# Antibody edits at an acidic surface of acyl carrier protein

The antibody Fv studied here covers an aspartate-rich surface of a bacterial acyl carrier protein, where a helix runs into a loop. Structures and outcomes are all computed: each effect on binding is a prediction from assessing a modelled interface, and none is measured.

Target: MDRSEILAKIKEVAADKLDADPSDVTEEASFVDDLGADSLDVVELIMGLEDEFGIEISDEEAEKIRTVGDAVTFIAAQK

Starting design: VH: EVQLVESGGGLVKPGGSLKLSCAASGFDFSKSWLSWVRQSPEKRLEWVATINQNGDEIYYPDSVKGRFTISRDNAKNTLYLQMSSLRSDDTAIYYCTRSYSRRGRFRYWGQGTILTVSS VL: DIVVTQSPKFMSTSAGDRVSITCKARQDVSNELNWYQQKPGQSPKLLIYRASRRHTGVPDRFTGSGSGTDFTLTISSVQSEDVADYFCQQSYSYPVTFGAGTKLELK

Backbone model:
Amino acid sequence: MDRSEILAKIKEVAADKLDADPSDVTEEASFVDDLGADSLDVVELIMGLEDEFGIEISDEEAEKIRTVGDAVTFIAAQK
Amino acid sequence: EVQLVESGGGLVKPGGSLKLSCAASGFDFSKSWLSWVRQSPEKRLEWVATINQNGDEIYYPDSVKGRFTISRDNAKNTLYLQMSSLRSDDTAIYYCTRSYSRRGRFRYWGQGTILTVSS
Amino acid sequence: DIVVTQSPKFMSTSAGDRVSITCKARQDVSNELNWYQQKPGQSPKLLIYRASRRHTGVPDRFTGSGSGTDFTLTISSVQSEDVADYFCQQSYSYPVTFGAGTKLELK
């Protein structure tokens, strides 16, 4: 699965979990600072990514995921 | 392009029933939250129902709870509102709306269909 | 239910003017306040969500500000196509609720 396919799926998860406009969900965007996620939103986002991609994200790994690009890179490495 | 087209409005007597439909295109219907929002003749906007992607989360305000039923058919890309026990204060334009999440932000709106409840 | 109150109810202005519309929530809604535009004969359209974020395709002259209970929609240079009713709406909790609207006209 390439980065563009991963990004498209992350846009769907971010819309559902963060109510983020897909046009704002760029690789440079921070989930907290740019997309408005609070701490509970981040937990729901991580769970949404696990479900969408069929992966497990440890608490340690989740802490390293701050931007959309971080999520794309992490998910690409799992596949 | 996102399109939402409502139909099924009309003139109904108090106590009557009517079912509205909303045909959707231009987006992945099965991944969207959908709502009905109505606008009274005085231009007051009121949210009346919300349904999630699979129909397992459904919300209504007290003003319509027990009388209105929201439903969806993802195979037909169609949203429905079944209304019963209609009252004169249900008279409004009924809009089909799309949201990304359970947050009630109505990002896309159809053109509306008119319900008039009058004796 | 969280009541949101708009002012003014009516506004008459000249093209090119800066105008502001206010919305007050009876209780803290954080940044969960949205703005809609309804042009004559049309359905509402989302302008601003989460107090200050522009929805896709909304011109830069529309800006939203505020948090908690006090919110403002500003149009920095009113254009003829901005003649419309404007509604605020809280999305902090169900039932989500709308203000009564502000009618913007040109002189």

Numbering is sequential along each chain. Binder residues are marked heavy or light, and all others belong to the target.

At the start, heavy CDR-H3 lies against A15, D16 and the loop around D19 and D21. Heavy K31 pairs with E12, heavy W33 and heavy Q53 hydrogen-bond to D16, and light CDR-L2 makes further polar contacts. Each trial is made from, and compared with, the best design so far.

## Trial 1: heavy S101D

Heavy S101D ranks far worse. The serine rests against D16 and D19 and hydrogen-bonds to D19, while the variant has no reliable pose. A carboxylate placed between these aspartates probably repels them.

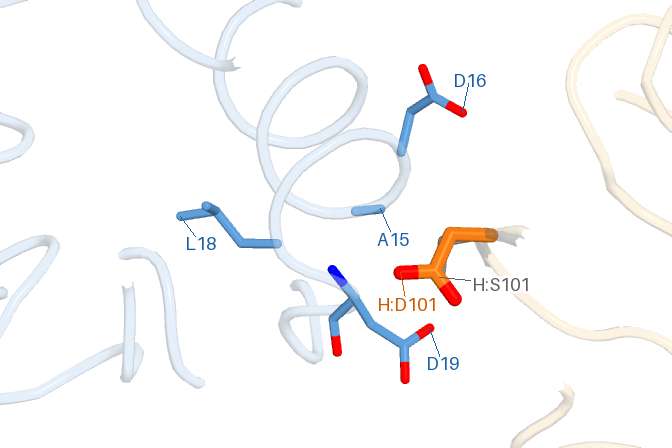
Heavy S101D laid onto the earlier pose near A15, D16, L18 and D19, with the old side chain gray, the new one orange and target residues blue. Dashes in these pictures mark polar contacts in a single prediction; only those that persist from model to model count as bonds in the text.

## Trial 2: heavy R107Y

Computed binding falls sharply with heavy R107Y. The arginine forms salt bridges with D19 and D21 and hydrogen-bonds to the D19 backbone. The variant cannot be placed with confidence, plausibly because neutral tyrosine cannot balance the loop's negative charge.

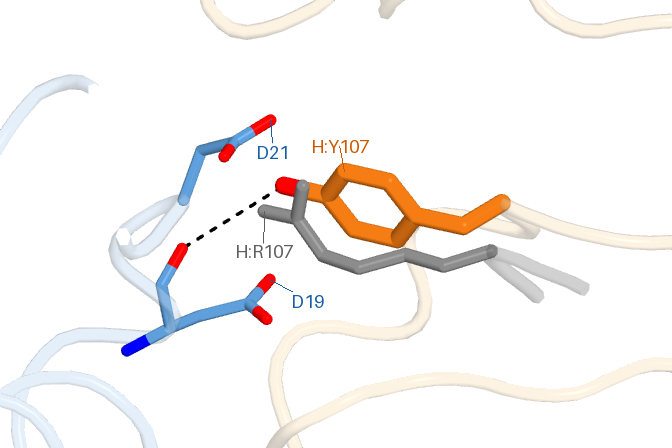
Heavy R107Y with target D19 and D21.

## Trial 3: heavy W33R

Heavy W33R scores far below the starting design. The tryptophan donates a hydrogen bond to D16, and with arginine the pose becomes uncertain. A cation might seem suited to D16, but the rigid ring may also support the neighbouring antibody loops.

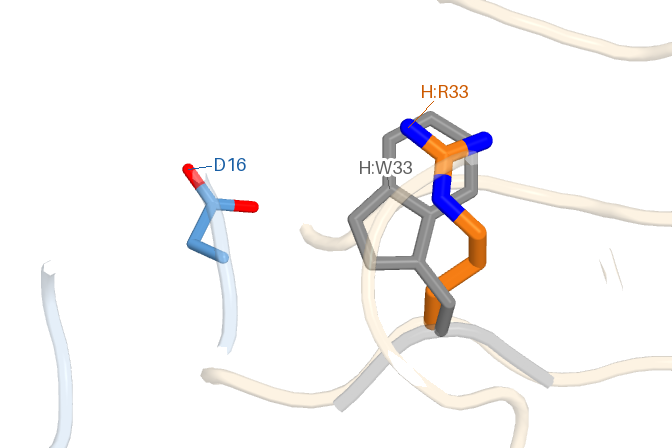
Heavy W33R laid onto the earlier pose beside target D16.

## Trial 4: heavy R102Y/R103Q

With heavy R102Y/R103Q, the design is much less likely to bind, by the model. Heavy R102 only grazes E44 and heavy R103 lies against D19; the variant has no dependable pose. Losing positive charge over an acidic surface may be responsible, but the edits cannot be judged separately.

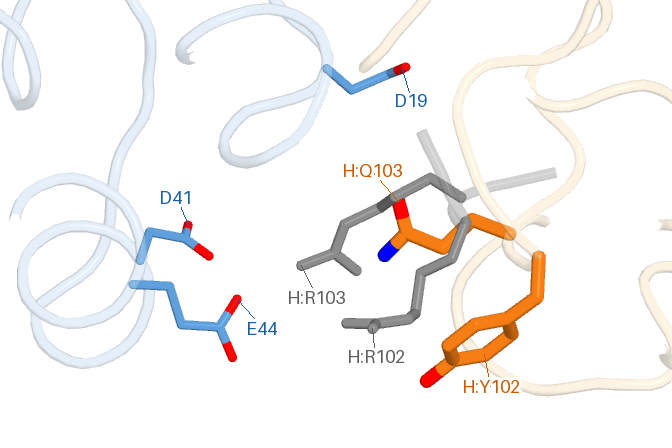
Heavy R102Y/R103Q laid onto the earlier pose near target D19, D41 and E44.

## Trial 5: heavy K31E

Heavy K31E ranks far better and becomes the best design so far. The lysine pairs with E12, whereas the glutamate forms a salt bridge with K11 and packs against P22, and the pose shifts.

Heavy R98 gains a salt bridge with D21, heavy R103 gains one with D16, and heavy S101 takes over from heavy Y100 against A15. Heavy W33 and heavy Q53 lose their hydrogen bonds to D16. The charge reversal seems to favor an alignment that pairs CDR-H3 arginines with the aspartates more effectively.

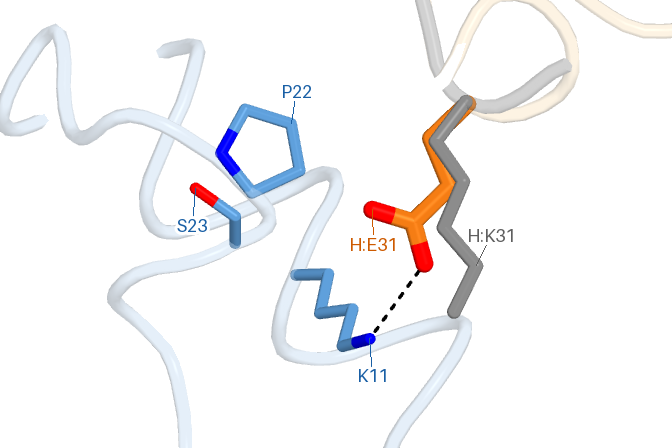
Heavy K31E with target K11, P22 and S23, the old binder laid onto the new pose.

## Trial 6: heavy E31K/R102Y

Predicted binding is much weaker with heavy E31K/R102Y. Heavy E31 engages K11 and P22, heavy R102 has no lasting contact, and the variant's placement is uncertain. Undoing the previous gain probably explains much of the loss, though the tyrosine may contribute.

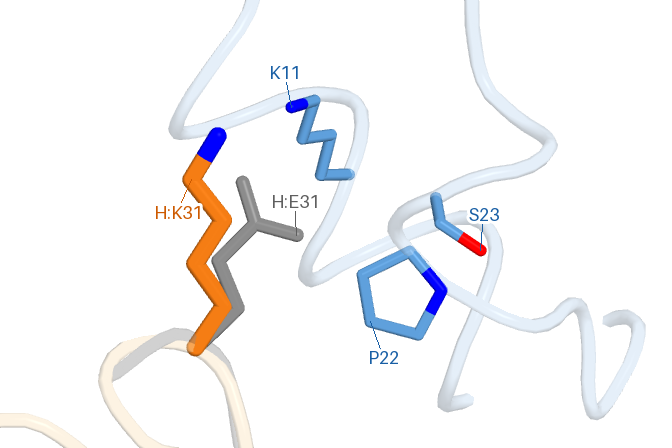
Heavy E31K laid onto the earlier pose near target K11, P22 and S23.

## Trial 7: heavy E31F

Heavy E31F also ranks far worse. Phenylalanine packs against K11 but gives up the salt bridge and the P22 contact. Together with the lysine results, this suggests that the position needs negative charge more than bulk.

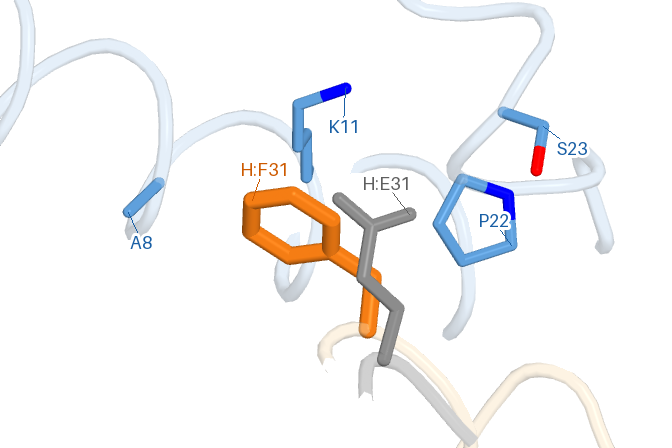
Heavy E31F with target A8, K11, P22 and S23.

## Trial 8: heavy S101T/R103F

Computed binding goes down steeply with heavy S101T/R103F. Threonine keeps the serine's contact with A15 but not with D16. Phenylalanine removes a positive charge near K17, but only brushes D16, where arginine forms a salt bridge. Backbone hydrogen bonds from heavy R105 to D16 and light R50 to K17 also disappear. The weakened hold on the helix end is a likely cause, and either edit could contribute.

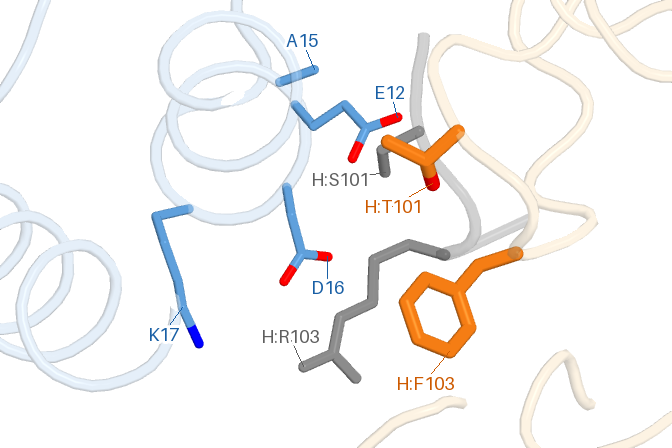
Heavy S101T/R103F with target E12, A15, D16 and K17.

## Trial 9: heavy R107K

Heavy R107K scores above the best design so far and is carried forward. Lysine keeps the salt bridge with D19 and also packs against it. Light R50 gains a salt bridge with E44, while heavy R105 stops packing on D19. Given the tyrosine result, the position appears to need a cation, and the slimmer one may fit better.

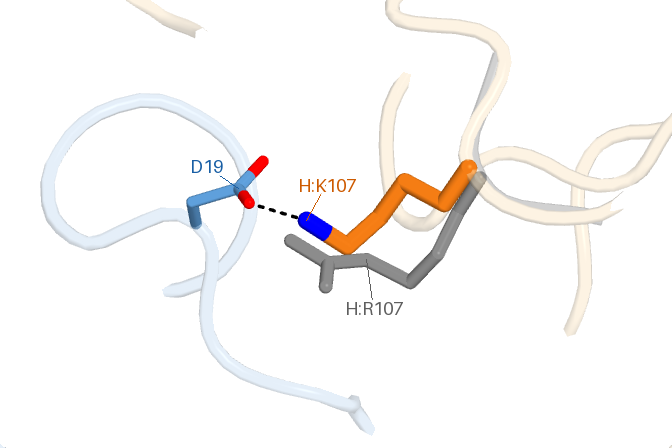
Heavy R107K with target D19.

## Trial 10: light S30R

Light S30R leaves the ranking essentially unchanged and is not kept. Neither side chain at this CDR-L1 position holds a contact with the target, so the added charge seems too remote to matter.

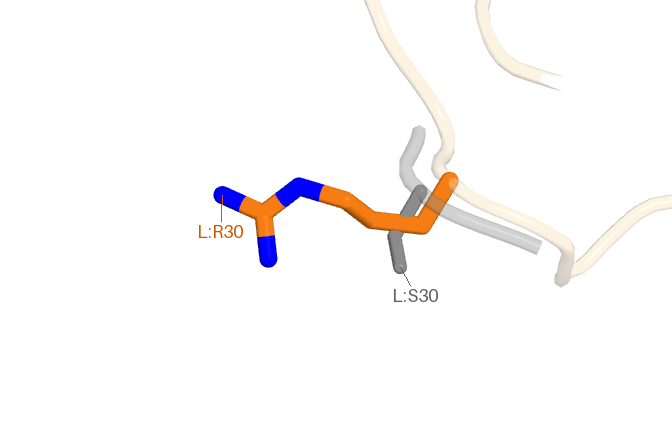
Light S30R, with no target residue close enough to draw.

## Trial 11: heavy Y100W

Heavy Y100W makes predicted binding much weaker. Both rings pack along D19, A20, D21 and P22, and tryptophan even adds a hydrogen bond to the D19 backbone. However, heavy R105 loses its hydrogen bond to the A15 backbone and light R50 its salt bridge with E44. The larger ring may disturb the surrounding fit.

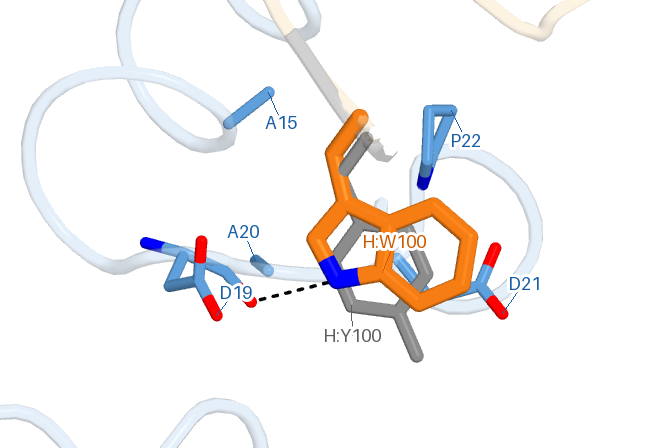
Heavy Y100W with target A15, D19, A20, D21 and P22.

## Trial 12: heavy Y100D

Heavy Y100D scores far below the best design so far. It removes the ring that covers the loop from D19 to P22, and no convincing pose remains. Lost packing and repulsion from D19 and D21 are both plausible causes.

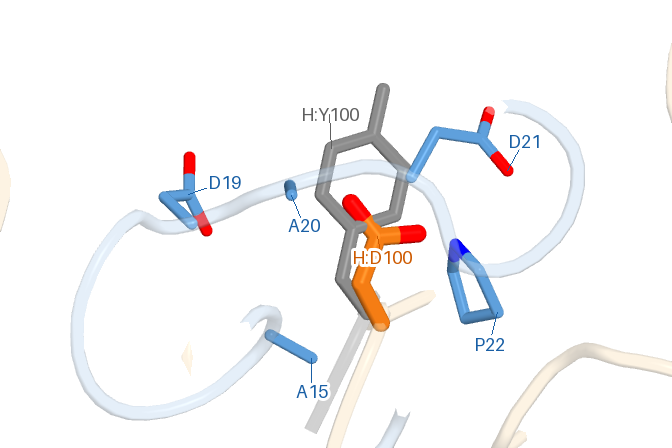
Heavy Y100D with target A15, D19, A20, D21 and P22.

## Trial 13: heavy R102F/light Y49L

With heavy R102F/light Y49L, computed binding goes up, and both edits are kept. Phenylalanine packs against D16, where the arginine has no persistent contact. Leucine at the framework position packs on D19 as tyrosine does, and light R53 loses a salt bridge with D38. The new packing may outweigh that loss, but neither edit can be credited alone.

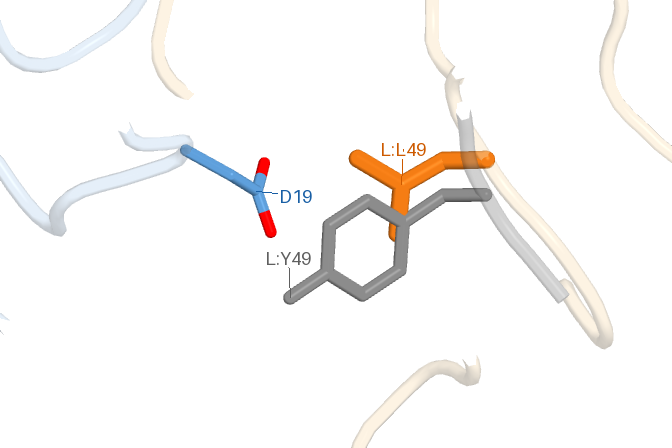
Light Y49L with target D19.

## Trial 14: heavy Y100W

On this updated design, heavy Y100W again ranks far worse. Tryptophan covers the same loop residues as tyrosine, D19 through P22, so the contacts do not explain the drop.

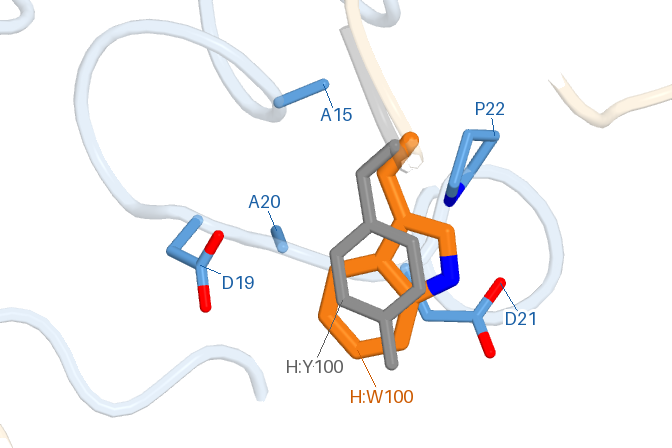
Heavy Y100W with target A15, D19, A20, D21 and P22.

## Trial 15: heavy Y100W/light L49Y

Heavy Y100W/light L49Y is far less likely to bind, by the model. Both replaced residues pack on D19, with heavy Y100 extending to P22, and the variant lacks a trustworthy pose. The tryptophan alone already causes a large drop, and restoring the light-chain tyrosine does not rescue it.

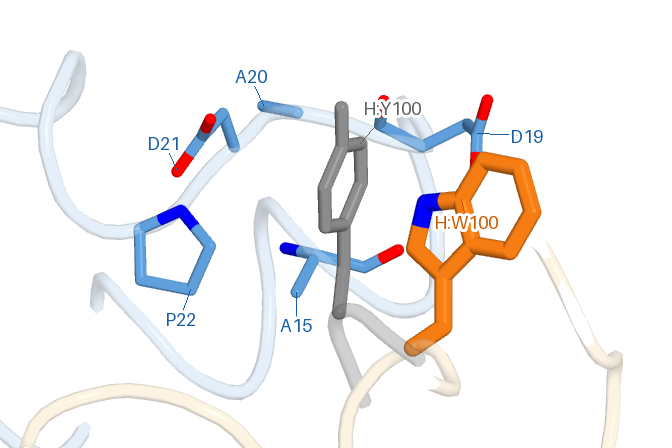
Heavy Y100W laid onto the earlier pose near target A15, D19, A20, D21 and P22.

## Trial 16: heavy R105K

Predicted binding is weaker with heavy R105K, which is not kept. Arginine forms a salt bridge with D16 and hydrogen-bonds to the backbone of A15 and D16, while lysine pairs with D19 instead. The charge is preserved, so the likely loss is the guanidinium group's ability to donate several hydrogen bonds at the helix end.

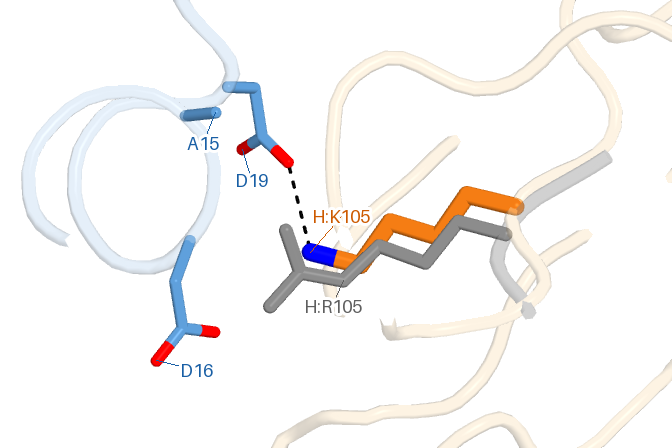
Heavy R105K with target A15, D16 and D19.

## The final design

The best design overall comes from trial 13 and carries heavy K31E/R102F/R107K and light Y49L. It ranks far better than the start, and its interface is predicted with confidence.

Final design: VH: EVQLVESGGGLVKPGGSLKLSCAASGFDFSESWLSWVRQSPEKRLEWVATINQNGDEIYYPDSVKGRFTISRDNAKNTLYLQMSSLRSDDTAIYYCTRSYSFRGRFKYWGQGTILTVSS VL: DIVVTQSPKFMSTSAGDRVSITCKARQDVSNELNWYQQKPGQSPKLLILRASRRHTGVPDRFTGSGSGTDFTLTISSVQSEDVADYFCQQSYSYPVTFGAGTKLELK

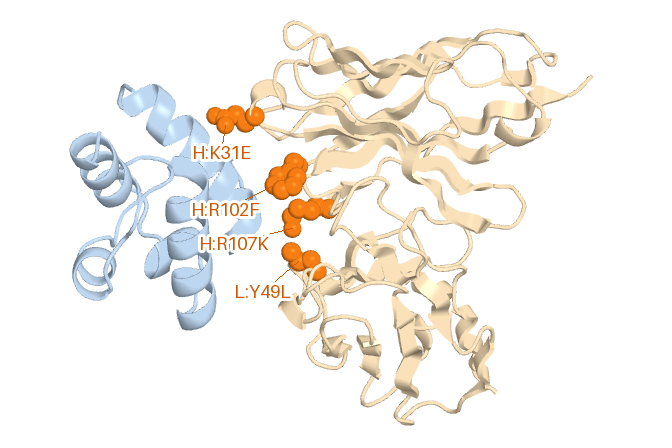
The final complex, with the target pale blue, the binder pale orange and side chains that differ from the start as orange spheres.

## What the target wants from a binder

The predictions favor cations placed precisely against the target's acids: heavy R103 and heavy R105 at D16, heavy K107 at D19 and heavy R98 at D21. Arginine is preferred at heavy 105, where it also holds the backbone, and lysine at heavy 107. Light R50 and light R53 extend the pairing to D41, with light R50 also reaching E44. The basic K11 calls for the opposite charge, supplied by heavy E31.

Packing in the model is best served by tyrosine at heavy 100 along the D19–P22 loop and by a small, neutral serine at heavy 101. Heavy F102 and light L49 are favored as a pair, and heavy W33 and heavy Q53 end up hydrogen-bonded to E12.

The predictions argue against aspartate at heavy 100 or 101, tryptophan at heavy 100, arginine at heavy 33, and removing the charges that pair with K11, D16 or D19. Positive charge added beyond the target's reach brings no computed gain.